# A nanobody interface with the immune protein Tsi6

The target was the immune protein Tsi6 from Pseudomonas aeruginosa.

Target sequence: MTPIEYIDRALALVVDRLARYPGYEVLLSAEKQLQYIRSVLLDRSLDRSALHRLTLGSIAVKEFDETDPELSRALKDAYYVGIRTGRGLKVDLP

Starting nanobody, numbered sequentially along the chain: QGQLVESGGGLVQPGGSLRLSCADAGSTFSINTIAWYRQAPGKERELVARILSPGITDYADFVKGRFTISRDNAKSTLYLQMNSLKPEDTAMYYCARLVYVNLGLEIYWGQGTRVTVSA

Folding the sequences together gives this model.
């Protein structure tokens, strides 16, 4: 899967869960972060310094590892994409 | 940046239909989340529906399948098909461009189009 496809998978899951839990702050935060990563992937002129402040990995482990493993995996993958993009590194995911 | 211009509002009987349009002059239409909000008199503005850049849609619970959001990237236009309209749907309807930067959200509002559902 391409980097943007990992982001879009995580977005689809977060939006689906927000339909069931509207206003859940953890999910709202995850969406903002995913959308930011997506915008940076599509527009290289954008300020990408906030990629170093992503908390998607922490959210995945603390909130979803036990209760929503599918969402947890998607957020971890998206986190990896965001962190490597922010470091100017090649994004290699299986 | 670009102006958002809504159209298609009007007066309709309960059970009727309207199609709202939003022309977005911004150069980044295809990569932004675009949404419809509404505001009834004396109430706060509330999300009706949004469509994310990859085509993911998100509807408020009160829509209950009655409205459909869509976008035409070639025309930079967002649509809201509103069916089975109820008096409770009476509101000013606003198009919004949601831009996600630096872990925040910037919302750019149109001027709105009025929808009145009355017998």
């Amino acid at each position: 899967m391409t980097p943007i496809e990992y982001i879009d998978r995580a977005l689809a899951l977060v939006v689906d869960r927000l339909a069931r839990y509207p206003g859940y702050e953890v999910l709202l935060s995850a969406e903002k972060q995913l959308q930011y990563i997506r915008s940076v992937l599509l527009d290289r002129s954008l300020d990408r310094s906030a990629l170093h402040r992503l908390t998607l990995g922490s959210i995945a482990v603390k909130e979803f590892d036990e209760t929503d493993p599918e969402l947890s995996r998607a957020l971890k993958d998206a986190y990896y994409v965001g962190i490597r993009t922010g470091r100017g590194l090649k994004v290699d995911l299986p | 940046q670009g102006q958002l211009v809504e159209s298609g509002g009007g007066l309709v009987q309960p059970g009727g239909s309207l199609r709202l349009s939003c022309a977005d002059a911004g150069s980044t239409f295809s990569i932004n989340t675009i949404a419809w909000y509404r505001q009834a008199p004396g109430k706060e503005r509330e999300l009706v529906a949004r469509i994310l850049s990859p085509g993911i849609t998100d509807y408020a619970d009160f829509v209950k399948g009655r409205f459909t959001i869509s976008r035409d990237n070639a025309k930079s236009t967002l649509y809201l098909q509103m069916n089975s309209l109820k008096p409770e749907d009476t509101a000013m309807y606003y198009c919004a461009r949601l831009v996600y930067v630096n872990l925040g959200l910037e919302i750019y509002w149109g001027q709105g189009t009025r929808v009145t559902v009355s017998a």

All structures here were computed, and the binding outcomes were predicted from them, not measured.

## The CDR2 and CDR3 loops

Round 1. Our model suggested that the binder changes R50Y and L103A greatly hindered recognition of the target. In the starting design, R50 in CDR2 formed a salt bridge with target E31, and L103 in CDR3 lay against target Q33, Y36, A50 and R53. The variant could not be placed reliably. Losing the positive charge, the leucine's bulk or both may have been responsible. The starting design remained the current lead.

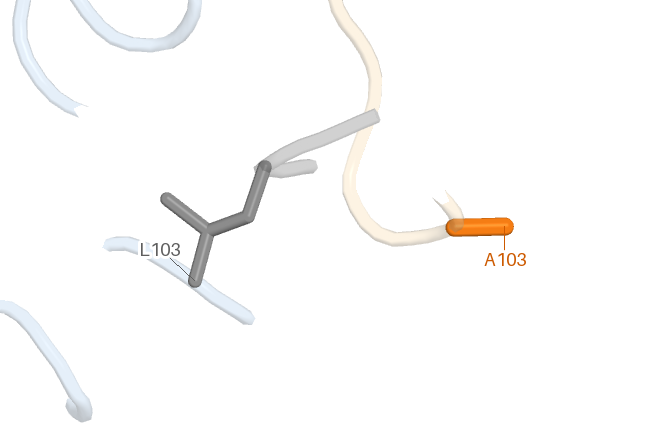
L103A, with the old binder laid onto the new pose and no target residue near enough to draw; close-ups show old side chains gray, new ones orange and target residues blue. Only one of the repeated predictions is pictured each time, with dashes for its possible hydrogen bonds; only those that persist from model to model count as bonds in the text.

Round 2. N102G in the binder's CDR3 left predicted binding about as it was. N102 had only grazed target Y36, D47 and A50, and glycine still grazed Y36 and A50. Binder Y100 lost a backbone hydrogen bond with target S39, and binder L103 lost its packing against target Q33 and Y36, at no evident cost. The asparagine side chain seemed dispensable, but the change was not kept.

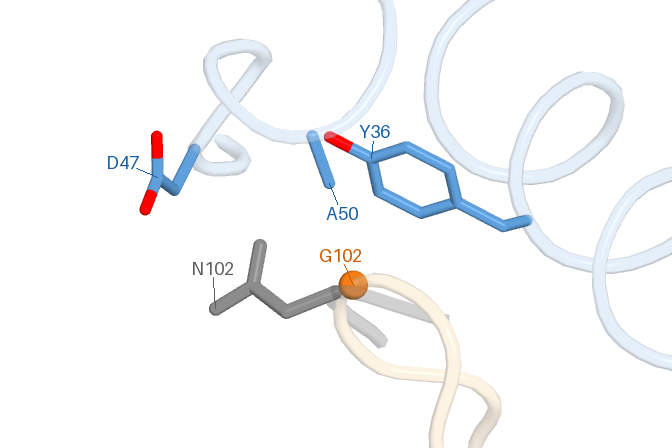
N102G, shown with target Y36, D47 and A50.

Round 3. For I56F with Y100N, the prediction was much weaker binding than the current lead's. I56 in CDR2 had covered a hydrophobic patch of target L11, A12 and V15, whereas phenylalanine missed V15. Y100 in CDR3 had rested against target K32 and Q35, with hydrogen bonds to E31 and S39. Asparagine instead bonded to the backbone of target K32 and packed against Y36. Loss of the aromatic ring or a poorer fit on the patch could explain the drop, and neither change was kept.

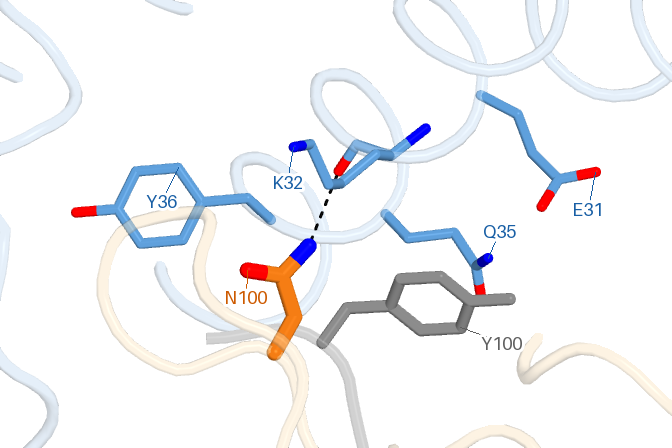
Y100N, shown with target E31, K32, Q35 and Y36.

Round 4. With Y100W in place, the target was predicted to be engaged far worse than by the current lead. Tyrosine had fitted along the helix bearing target E31, K32, Q35 and S39, but the tryptophan variant had no dependable binding arrangement and was dropped. An aromatic ring alone was apparently not enough: the indole may have been too large, and it lacked the hydroxyl suited to target E31.

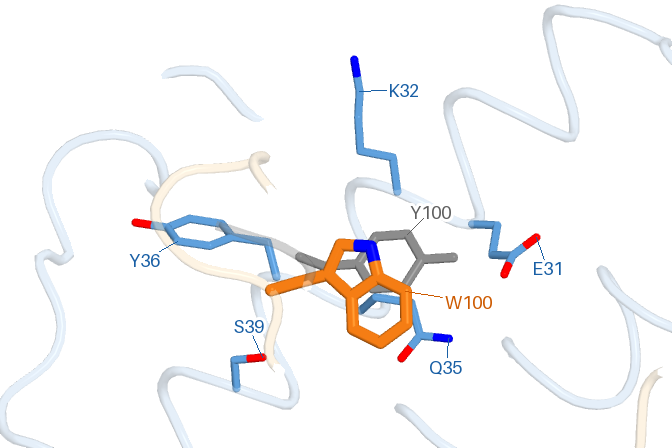
Y100W, shown with target E31, K32, Q35, Y36 and S39.

Round 5. P54N, D58T, N102G and L103F, when placed in the current lead, left predicted binding roughly where it was. In CDR2, N54 kept proline's packing against target D8 and R38 and added a hydrogen bond to D8, while T58 largely lost aspartate's contact with target V15. In CDR3, G102 stayed peripheral, and F103 retained target Q33 and R53 but traded Y36 and A50 for L54. Gains and losses may have cancelled, and the set was not adopted.

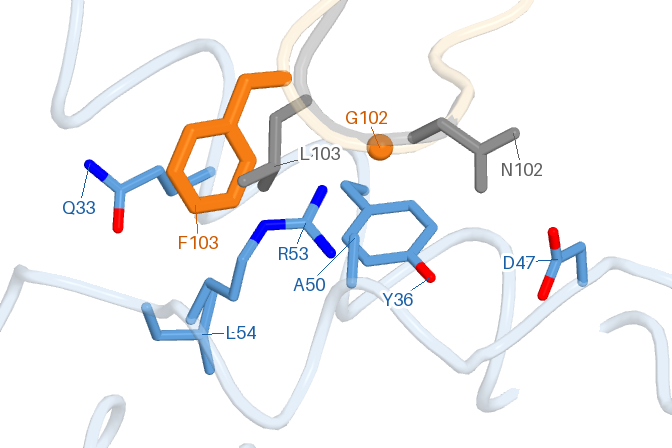
L103F and N102G, shown with target Q33, Y36, D47, A50, R53 and L54.

Round 6. Our model suggested that R50H, I56L, Y100D and N102V together severely hindered recognition. No trustworthy complex emerged, and the set was dropped. Histidine, shorter than arginine and mostly neutral, was unlikely to keep the salt bridge with target E31, and aspartate replaced the tyrosine ring with a negative charge near that same glutamate. Both were plausible causes, though neither was separated from the other changes.

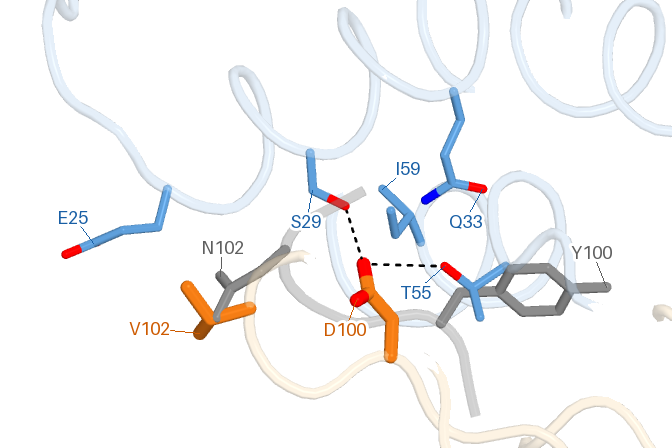
Y100D and N102V, with the old binder laid onto the new pose, beside target E25, S29, Q33, T55 and I59.

## The target helix from D8 to V15 and the edges of CDR3

Round 7. D58I in the binder's CDR2 weakened predicted binding and was not kept. Isoleucine packed against target V15 as aspartate had, and binder N102 even gained a hydrogen bond to target Y36 and contact with D47. A hydrophobic side chain might seem the natural partner for valine, and the contacts did not explain the loss.

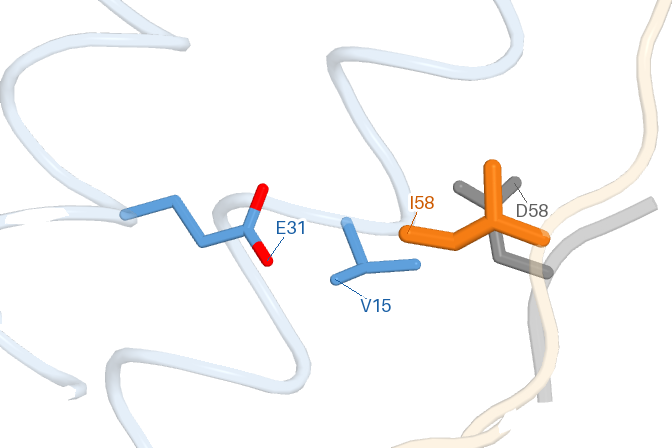
D58I, shown with target V15 and E31.

Round 8. For P54N with V101P, the prediction was improved binding over the current lead. N54 again hydrogen-bonded to target D8 while preserving the packing against D8 and R38; unlike proline, an amide can donate to a carboxylate. P101 only brushed target Y36, as valine had, but may have stiffened CDR3. Its neighbour N102 gained a hydrogen bond to target D47 and packing against A50, while binder Y100 lost its backbone bond with target S39. Neither change could be credited alone, and both were carried forward.

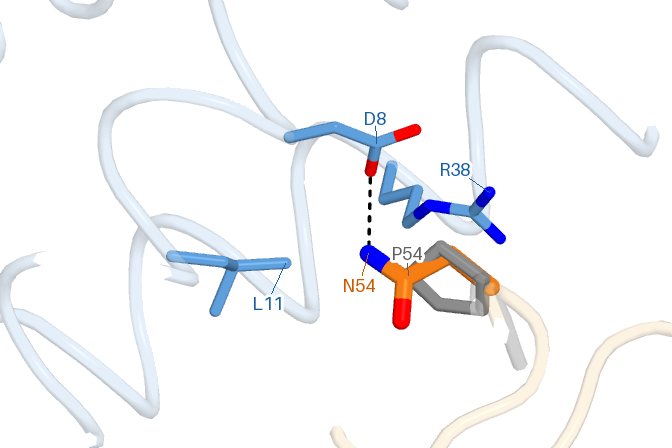
P54N, shown with target D8, L11 and R38.

Round 9. With G104Y in place, the target was predicted to be engaged slightly better than by the current lead. Like glycine, tyrosine at this CDR3 position scarcely reached target K32. Binder Y100 regained its backbone bond with target S39, but binder L52 lost its packing against target L11, and binder N102 lost its newly gained interactions. These shifts gave no clear reason for the small gain. Y104 joined the current lead.

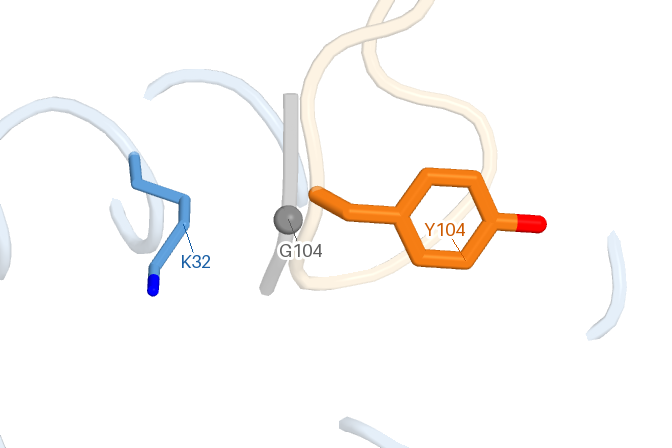
G104Y, shown with target K32.

## CDR3 near target Y36, and the CDR2 contacts

Round 10. R50N, P101Y, L103Y and Y104L, when placed in the current lead, shifted predicted binding very unfavorably. The model found no reliable placement, and the set was discarded. As in rounds 1 and 6, the arginine that paired with target E31 was gone, which suggested that the salt bridge mattered. The bulky new tyrosines near target Y36 could also have disturbed CDR3.

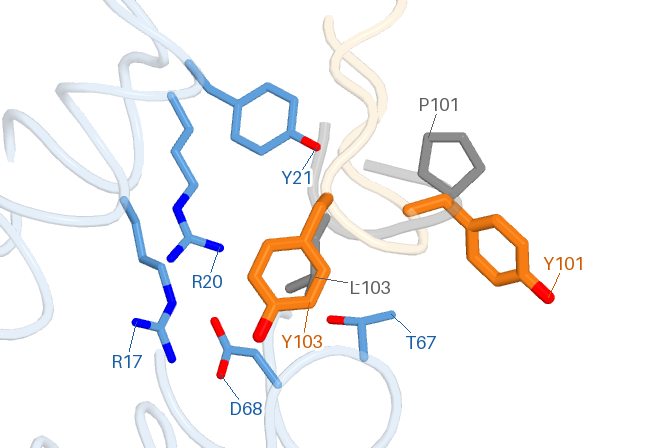
L103Y and P101Y, with the old binder laid onto the new pose, beside target R17, R20, Y21, T67 and D68.

Round 11. Our model suggested that D58T with L103F hindered recognition. F103 kept leucine's contacts with target Q33, Y36 and A50 and extended to R53 and L54, and binder N102 gained a hydrogen bond to target R53. T58, however, only skimmed target V15, where aspartate had packed. The broader CDR3 contact did not yield a better design, and the pair was set aside.

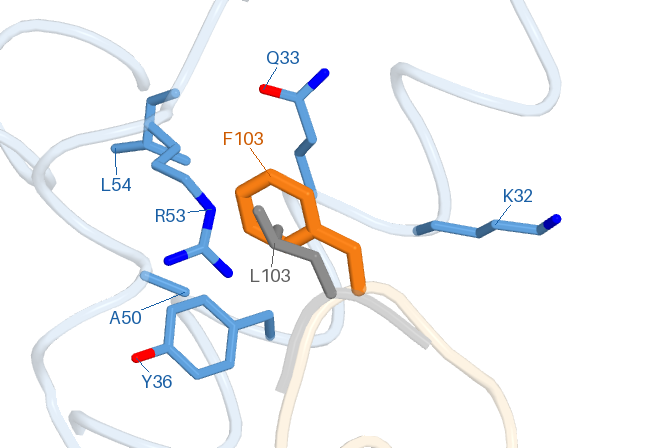
L103F, shown with target K32, Q33, Y36, A50, R53 and L54.

Round 12. D58S and Y104G in the binder weakened predicted binding. The small serine made little contact with target V15. Restoring G104 undid round 9, and binder Y100 again lost its backbone bond with target S39. Gains elsewhere, including a hydrogen bond from binder T33 to target Q35, apparently did not compensate. Either change could have contributed, and neither was kept.

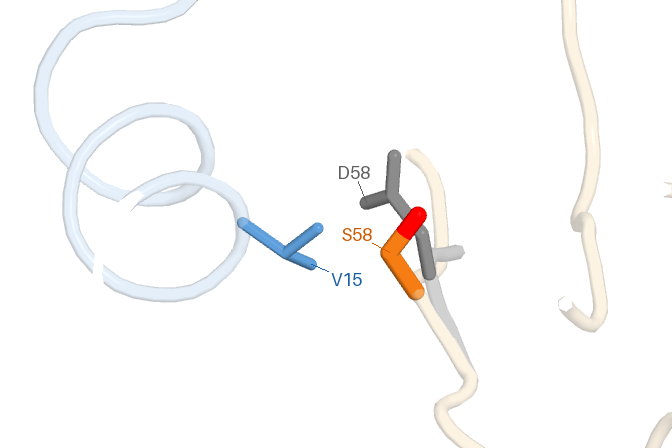
D58S, shown with target V15.

Round 13. For N102G with L103F, the prediction was slightly weaker binding than the current lead's. Position 102 stayed at the margin, and F103 again added target R53 and L54. However, binder I56 lost its packing against target L11 and V15, as did binder Y100 against target K32. Fitting the altered loop may have loosened other parts of the interface. The current lead was retained.

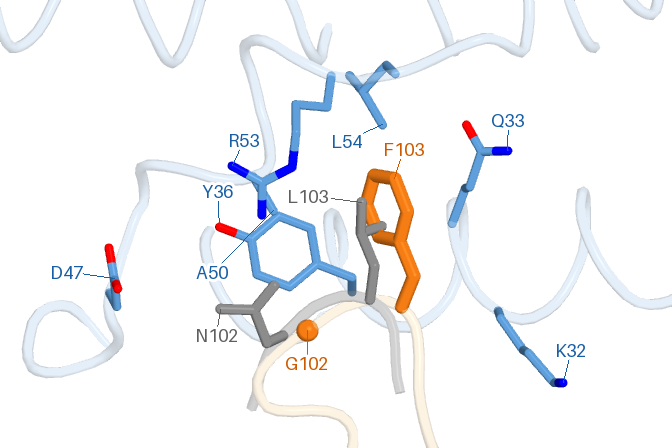
L103F and N102G, shown with target K32, Q33, Y36, D47, A50, R53 and L54.

## The three loops around target Q35 and R38

Round 14. With S53G, P101T, L103F and L105P in place, the target was predicted to be engaged better than by the current lead. G53 in CDR2 gave up serine's hydrogen bond to target R38, but S30 in CDR1 gained a backbone bond with that arginine. Target Q35 picked up a hydrogen bond from binder T33 and packing from binder L52.

F103 again reached target R53 and L54, while position 101 stayed peripheral and position 105 made no steady contact before or after. Glycine and proline strongly affect backbone shape, so the loops may have adjusted to accommodate phenylalanine, though no single change was isolated. All four were carried forward.

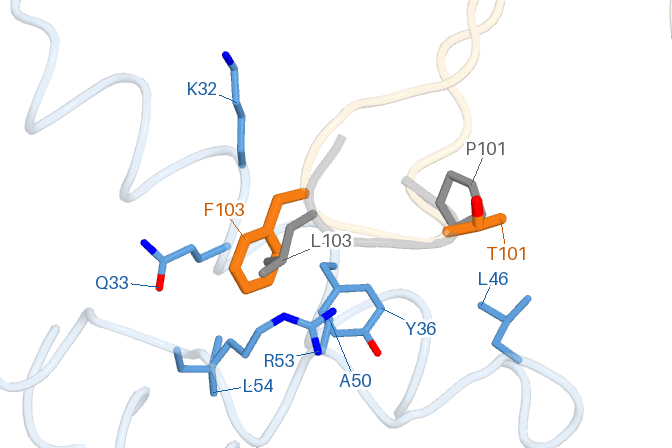
L103F and P101T, shown with target K32, Q33, Y36, L46, A50, R53 and L54.

Round 15. D58T and N102G, when placed in the current lead, left predicted binding about where it was. T58 again loosened the contact with target V15, and G102, like asparagine, merely grazed target Y36. The backbone bond with target R38 moved from binder S30 to I31. New packing of binder Y100 against target Y36, and of binder Y104 against target K32, may have offset the loss. The pair was not adopted.

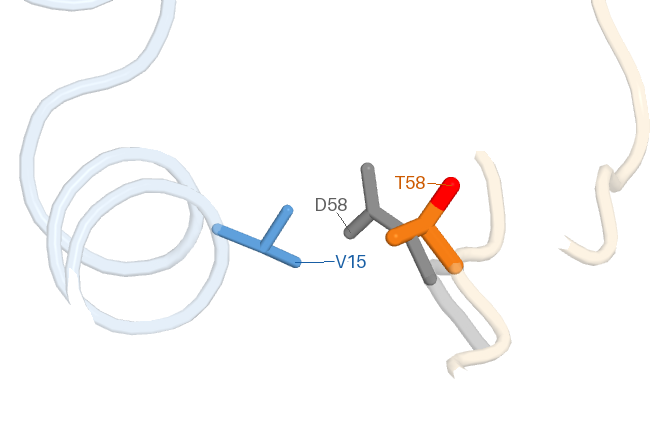
D58T, shown with target V15.

Round 16. Our model suggested that I31D, G53D, N54Q and Y100N greatly hindered recognition. No credible complex was obtained, so only the old contacts offered clues. I31D put a charge where CDR1 had met the hydrophobic target L42, and G53D added another near target R38. N54Q lengthened the amide side chain that bonded to target D8, and Y100N removed the ring lying against target K32 and Q35. Their effects could not be separated, and none was kept.

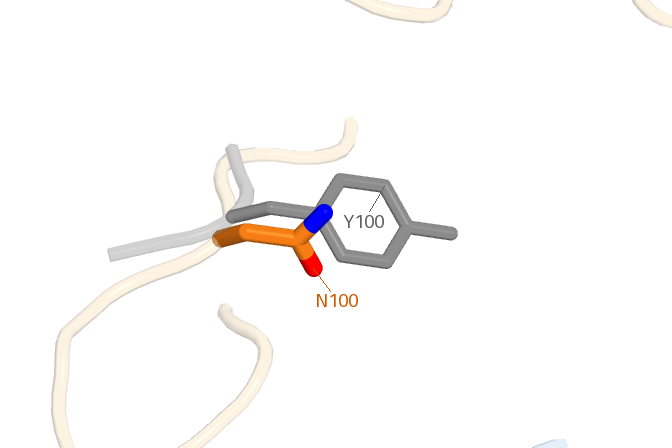
Y100N, with the old binder laid onto the new pose and no target residue near enough to draw.

## The whole interface

The best design overall came from round 14 and was predicted to bind far better than the starting nanobody. It differed from the start by S53G, P54N, V101T, L103F, G104Y and L105P.

Final sequence: QGQLVESGGGLVQPGGSLRLSCADAGSTFSINTIAWYRQAPGKERELVARILGNGITDYADFVKGRFTISRDNAKSTLYLQMNSLKPEDTAMYYCARLVYTNFYPEIYWGQGTRVTVSA

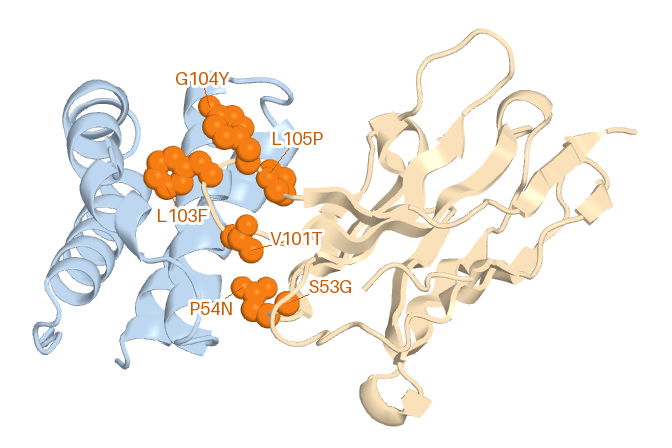
The final complex, with the target pale blue, the binder pale orange and side chains that differ from the start as orange spheres.

On this largely helical face of Tsi6, the predictions favored a binder with arginine at 50 to pair with target E31, and tyrosine at 100 to lie against target K32 and Q35. Every variant that replaced either fared far worse, although only Y100W was tested alone.

Around that core, the favored design offered aliphatic side chains to hydrophobic surfaces: I31 to target L42, L52 to target L11, and I56 to target L11, A12 and V15. It met polar residues with hydrogen bonds, from T33 to target Q35, from N54 to target D8, and through a backbone bond between S30 and target R38. Phenylalanine at 103 spanned target Q33, Y36, A50, R53 and L54, but came with an improvement only alongside G53, T101 and P105. Tyrosine at 104 helped slightly, and position 102 tolerated glycine.

The predictions argued against removing the charge at binder position 50 or substituting tryptophan or a small polar residue at 100. They also favored keeping aspartate at 58, where isoleucine was worse and no design with serine or threonine improved on the current lead. Added contacts alone were not a dependable sign of stronger predicted binding.